# Editing a nanobody against a bacterial DUF4230 protein

The target is a bacterial protein containing a DUF4230 domain. Its binding site combines a stretch of helix with neighbouring strands and loops, and the binder is a 113-residue nanobody.

Target sequence: MIKAKVWLVRAVLLLWSVQLIWLTWHFAPEAGELVERAAGRRWGAAVRLEDPFYQWLQTLAEVIPPGATYIFVDDYEAGKEIEARYHLTPRKRVLLSPEVPASLLFYEVRQGKATFVIIRDRDKPPGPGVRAALDSPAFQRLDIPGPGLVLRVDYSRVRGEFYD

Starting nanobody: EVQLVESGGGVVQPGGSLRLSCVASRISVSGKIFAWYRQTPGNQRDWLATIYDNDGTDYADSVKGRFTVSRDNAKNTVYLQMNSLRPEDTALYYCRDLILGYWGQGTLVTVSS

Nothing here is measured: all structures and outcomes are computed predictions. Numbering runs sequentially along each chain and follows no antibody scheme. Each variant is compared with its parent, the best design so far.

## Y to S at position 52

Problem: Binder Y52, in CDR2, hydrogen-bonds to the backbone of target V63 and lies against V63, F116, L142 and R152. How does the serine variant stack up against the parent on predicted binding?

Solution: Far behind it. No reliable bound arrangement emerges, probably because serine is too short to reach the ring's partners.

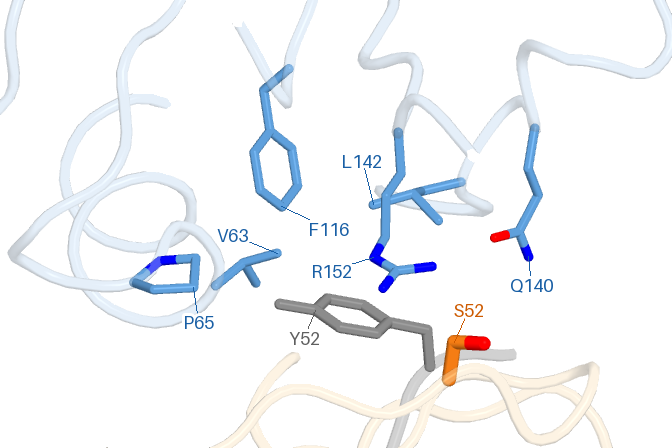
Y to S at position 52, overlaid on the parent's pose, with the old side chain gray, the new one orange and target residues including V63, F116 and L142 blue. These views use one predicted model apiece and draw its polar contacts as dashes; the text follows the consensus of the predictions, so the two can differ.

## R to H at position 96

Problem: Binder R96, in CDR3, rests against target E62 and forms a salt bridge with it. Is histidine expected to enhance or reduce affinity?

Solution: It is expected to reduce it greatly, and the binder's placement becomes uncertain. Shorter and mostly uncharged, histidine likely cannot replace the salt bridge.

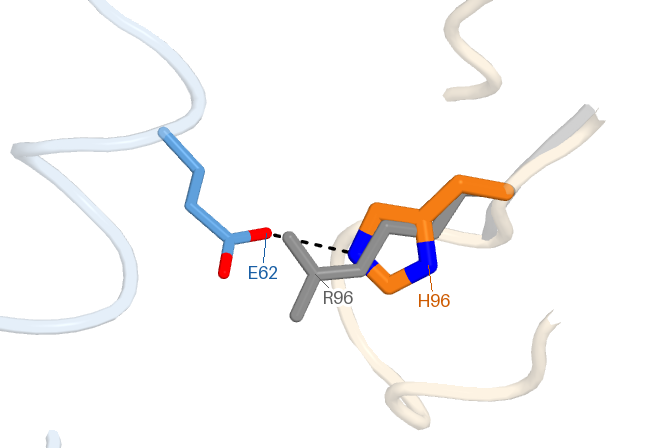
R to H at position 96, beside target E62.

## I to R at position 33

Problem: Binder I33, in CDR1, touches target V63 and I144. Is the arginine variant predicted to be the better binder?

Solution: No, it is predicted to be far worse, with no dependable complex. A long, charged side chain probably suits these nonpolar neighbours poorly.

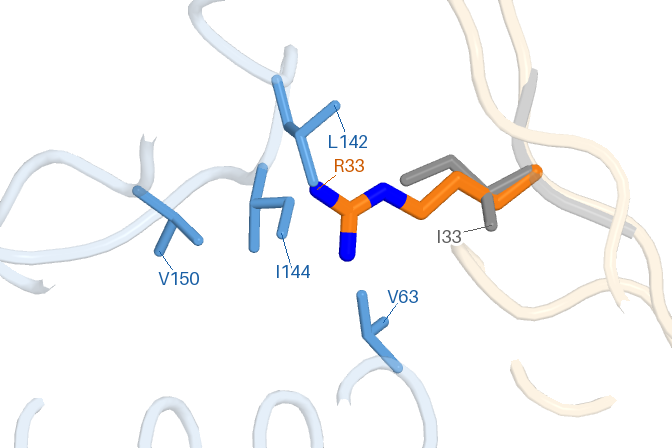
I to R at position 33, overlaid on the parent's pose near target V63, L142 and I144.

## Y to W at position 52

Problem: Tryptophan replaces the binder tyrosine that bonds to the target's V63 backbone and meets F116, L142 and R152. Is this edit neutral for predicted binding?

Solution: No, it is predicted to be very detrimental. The binder cannot be placed with confidence. Tryptophan is aromatic too, but its extra bulk and missing hydroxyl may spoil the fit.

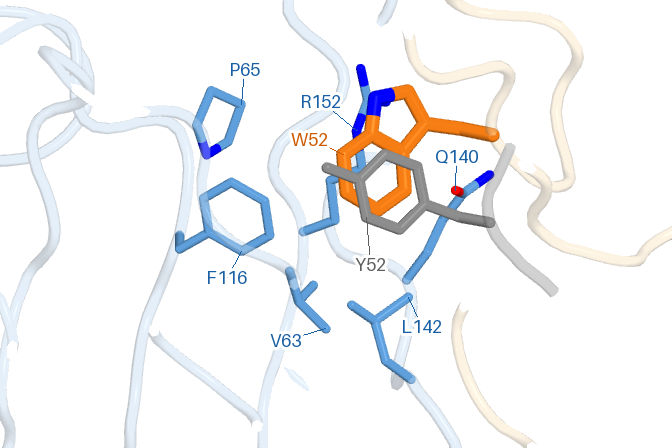
Y to W at position 52, among target V63, F116, L142 and R152.

## L to P at position 98

Problem: Binder L98, in CDR3, leans on E62 and V63 of the target helix. How does the proline variant compare with the parent on predicted binding?

Solution: It comes out ahead and becomes the parent. Proline touches the same residues, while binder D53 loses contact with target L142. The contacts do not explain the gain, though proline may stiffen CDR3 in a useful shape.

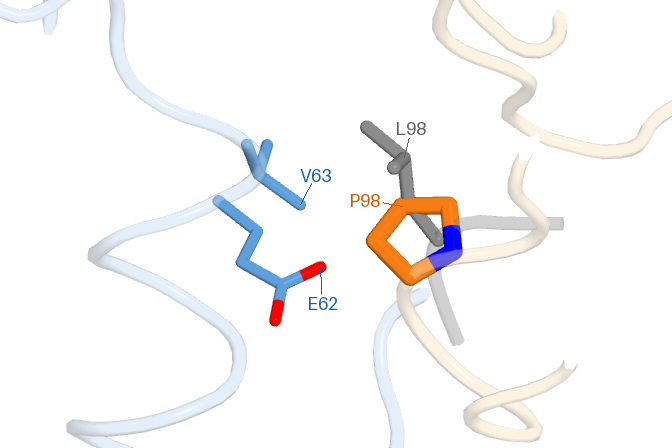
L to P at position 98, beside target E62 and V63.

## D to Y at position 53

Problem: In the new parent, CDR2 residue D53 hydrogen-bonds to target Q140 and the backbone of target D143. Is tyrosine expected to raise or lower affinity?

Solution: It is expected to lower it sharply. Tyrosine touches target L142 but makes neither hydrogen bond. Binder I33 and Y52 also lose their packing against target I144 and V63, respectively, suggesting that the ring disturbs the surrounding fit.

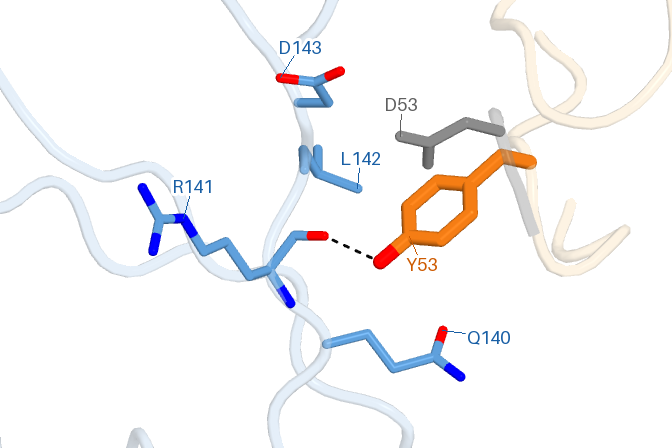
D to Y at position 53, near target Q140, L142 and D143.

## Y to R at position 52

Problem: Binder Y52 spans target V63, F116, L142 and R152. Is a variant with arginine here predicted to bind better?

Solution: No, it is predicted to bind much worse, without a well-defined position on the target. Arginine lacks the aromatic ring, and target R152 may repel its charge.

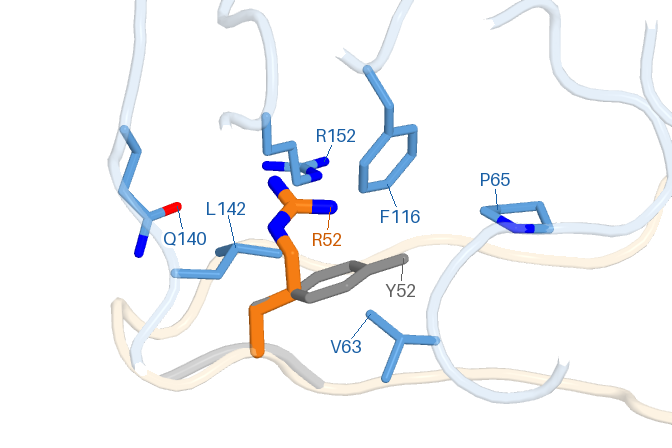
Y to R at position 52, overlaid on the parent's pose near target V63, F116 and R152.

## P to S at position 98

Problem: Binder P98 sits against target E62 and V63. Is serine a neutral change as far as modelled binding goes?

Solution: No, it is predicted to be detrimental. Serine keeps the contact with target E62 but loses V63, while binder Y37 regains a hydrogen bond to E62. Proline's nonpolar surface and rigidity may both be missed.

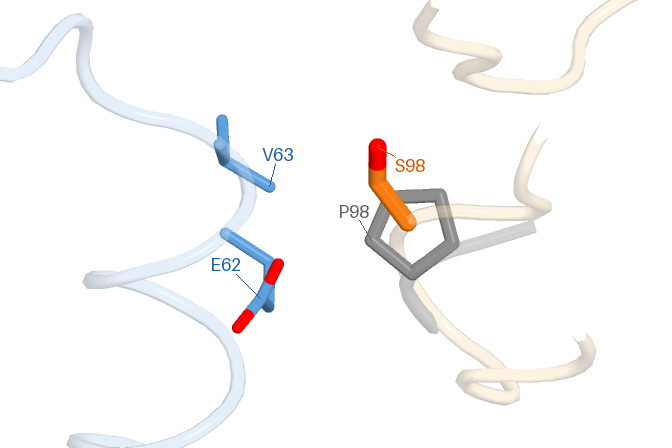
P to S at position 98, beside target E62 and V63.

## D to Y at position 58

Problem: Binder D58, in CDR2, touches target P65 and forms a salt bridge with target R152. Where does the tyrosine variant stand against the parent on predicted binding?

Solution: Behind it. The ring meets target P65, F116 and R152, but the binder shifts. Its I33 leaves target I144, and its T57 backbone loses a hydrogen bond to target R152. The added packing apparently cannot repay these losses and the missing salt bridge.

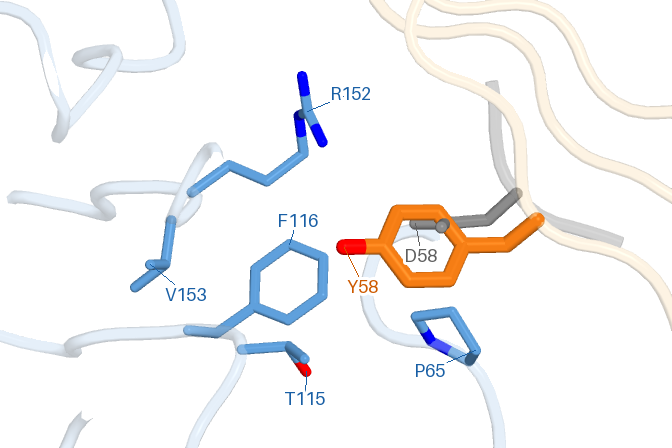
D to Y at position 58, near target P65, F116 and R152.

## I to Y at position 33

Problem: Binder I33 nestles against target V63 and I144. Is tyrosine expected to be affinity-enhancing or affinity-reducing?

Solution: It is expected to be strongly reducing, leaving no trustworthy arrangement to inspect. Tyrosine is uncharged, so size or shape may be what it and arginine both get wrong here.

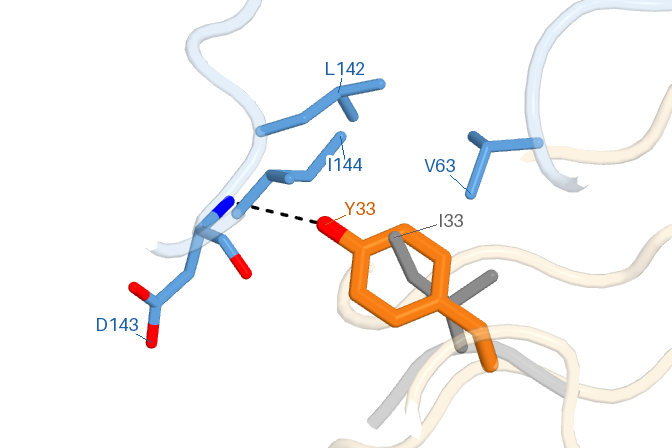
I to Y at position 33, near target V63, L142 and I144.

## D to I at position 58

Problem: Binder D58 pairs with target R152 and lies beside target P65. Is the isoleucine variant predicted to be the better binder?

Solution: No, it is predicted to be far worse. Isoleucine touches target P65 and F116, the binder moves, and its N54 gains a hydrogen bond to target R152. However, binder I33 and Y52 lose packing with target I144 and V63, and binder D53 loses its bond to the target's D143 backbone. Removing the salt bridge seems to unsettle the wider interface.

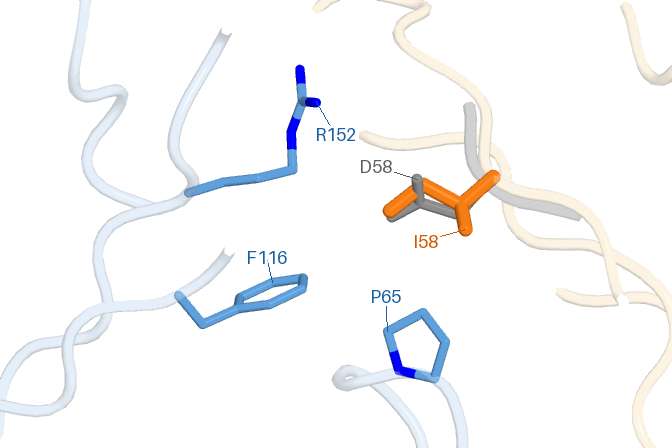
D to I at position 58, near target P65, F116 and R152.

## I to W at position 33

Problem: Binder I33 makes nonpolar contact with target V63 and I144. Is tryptophan a neutral replacement for predicted binding?

Solution: No, it is predicted to be highly detrimental, and the bound geometry is uncertain. Hydrophobicity alone seems insufficient: as with arginine and tyrosine, there is probably too little room.

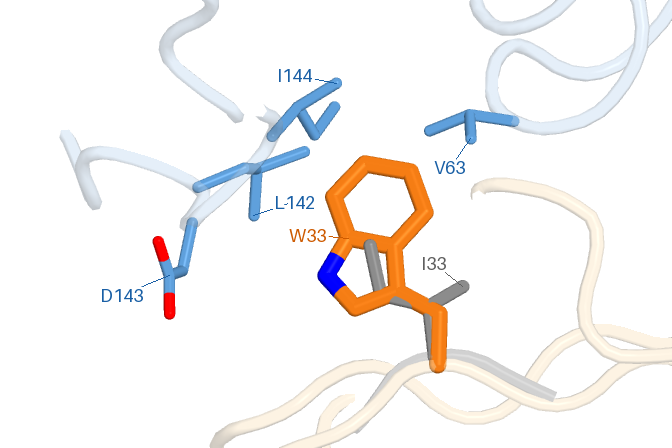
I to W at position 33, overlaid on the parent's pose near target V63, L142 and I144.

## Y to N at position 52

Problem: Binder Y52 combines a hydrogen bond to the target's V63 backbone with contacts to V63, F116, L142 and R152. How does the asparagine variant stack up on predicted binding?

Solution: Far behind the parent, with no convincing placement. Asparagine can form hydrogen bonds, but it likely lacks tyrosine's reach and broad face.

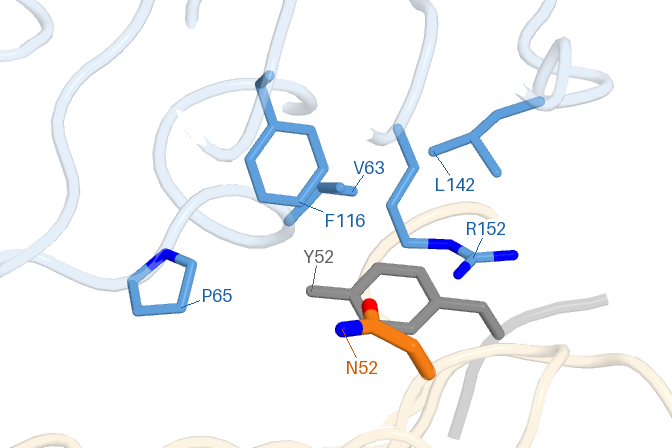
Y to N at position 52, among target V63, F116, L142 and R152.

## P to H at position 98

Problem: Binder P98 meets the target helix at E62 and V63. Is histidine expected to strengthen or weaken binding?

Solution: It is expected to weaken it greatly, and no reliable complex is found. A bulkier, polar ring may fit poorly against the helix while also loosening the loop.

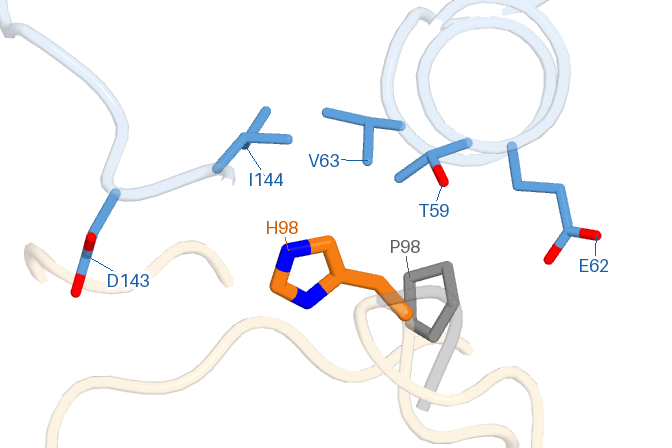
P to H at position 98, overlaid on the parent's pose near target T59, E62 and V63.

## G to K at position 101

Problem: Binder G101, in CDR3, has no consistent contact with the target. Is the lysine variant predicted to be the better binder?

Solution: Yes, it is predicted to be better, and it becomes the parent. Lysine hydrogen-bonds to target T59 and forms a salt bridge with target E62. The binder shifts, and its R96 stops packing against E62 but keeps its salt bridge. The gain plausibly comes from a long, positive side chain reaching partners that glycine cannot.

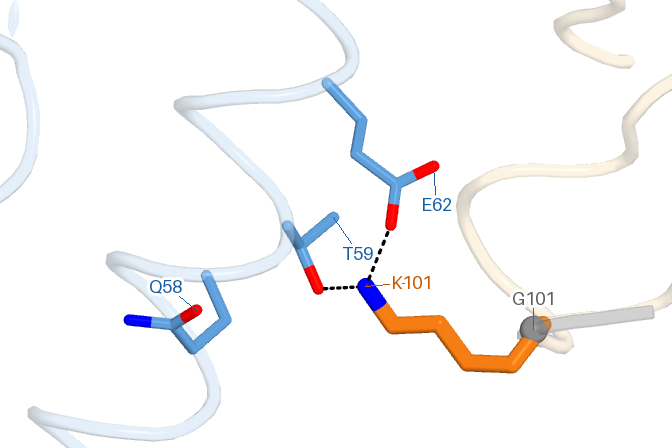
G to K at position 101, near target Q58, T59 and E62.

## D to V at position 58

Problem: Binder D58 still touches target P65 and pairs with target R152. Is valine neutral for predicted binding?

Solution: No, it is predicted to be detrimental. Valine keeps the P65 contact, but target R152 loses both the salt bridge and its hydrogen bond to the binder's T57 backbone. As with tyrosine and isoleucine, the missing negative charge is the likely cause.

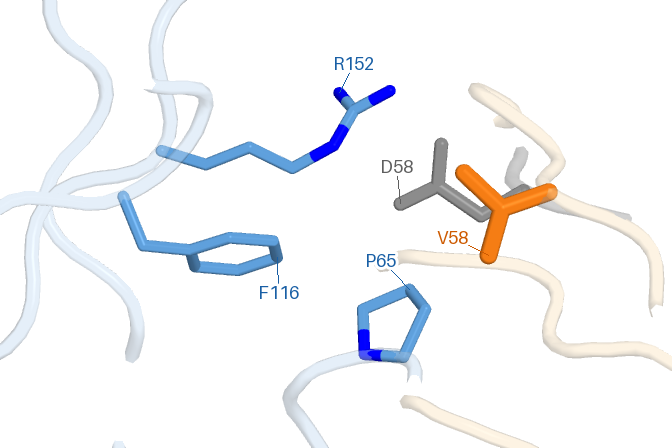
D to V at position 58, near target P65, F116 and R152.

## The resulting design

The best design carries L to P at position 98 and G to K at position 101. It is predicted to bind far better than the start, and its interface is modelled with confidence.

Final nanobody: EVQLVESGGGVVQPGGSLRLSCVASRISVSGKIFAWYRQTPGNQRDWLATIYDNDGTDYADSVKGRFTVSRDNAKNTVYLQMNSLRPEDTALYYCRDPILKYWGQGTLVTVSS

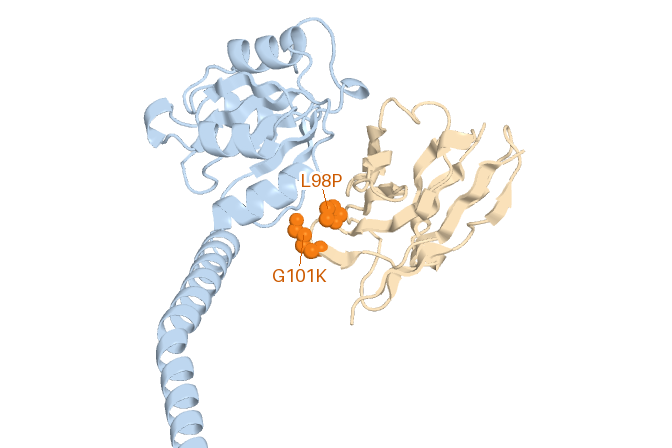
The whole final complex, with the target pale blue, the binder pale orange and the edited side chains P98 and K101 as orange spheres.

## What this target wants from a binder

The predictions favor a closely fitted nonpolar centre. Binder position 52 prefers tyrosine, whose ring and hydroxyl suit the patch around target V63, F116 and L142. Position 33 prefers compact isoleucine against target V63 and I144, and position 98 does best with proline against the helix.

Around that centre, they favor complementary charges and hydrogen bonds: acidic binder D58 opposite target R152, basic binder R96 and K101 opposite target E62, and small, polar binder D53 at the target's D143 backbone. Binder W47 touches target P65 and P66, binder N54 bonds to target Q140, and binder I99 meets target I144 and P145, but no variant tests these positions.

The predictions argue against replacing binder Y52, adding bulk at 33 or 53, putting polar side chains at 98, or removing the charge at 58 or 96.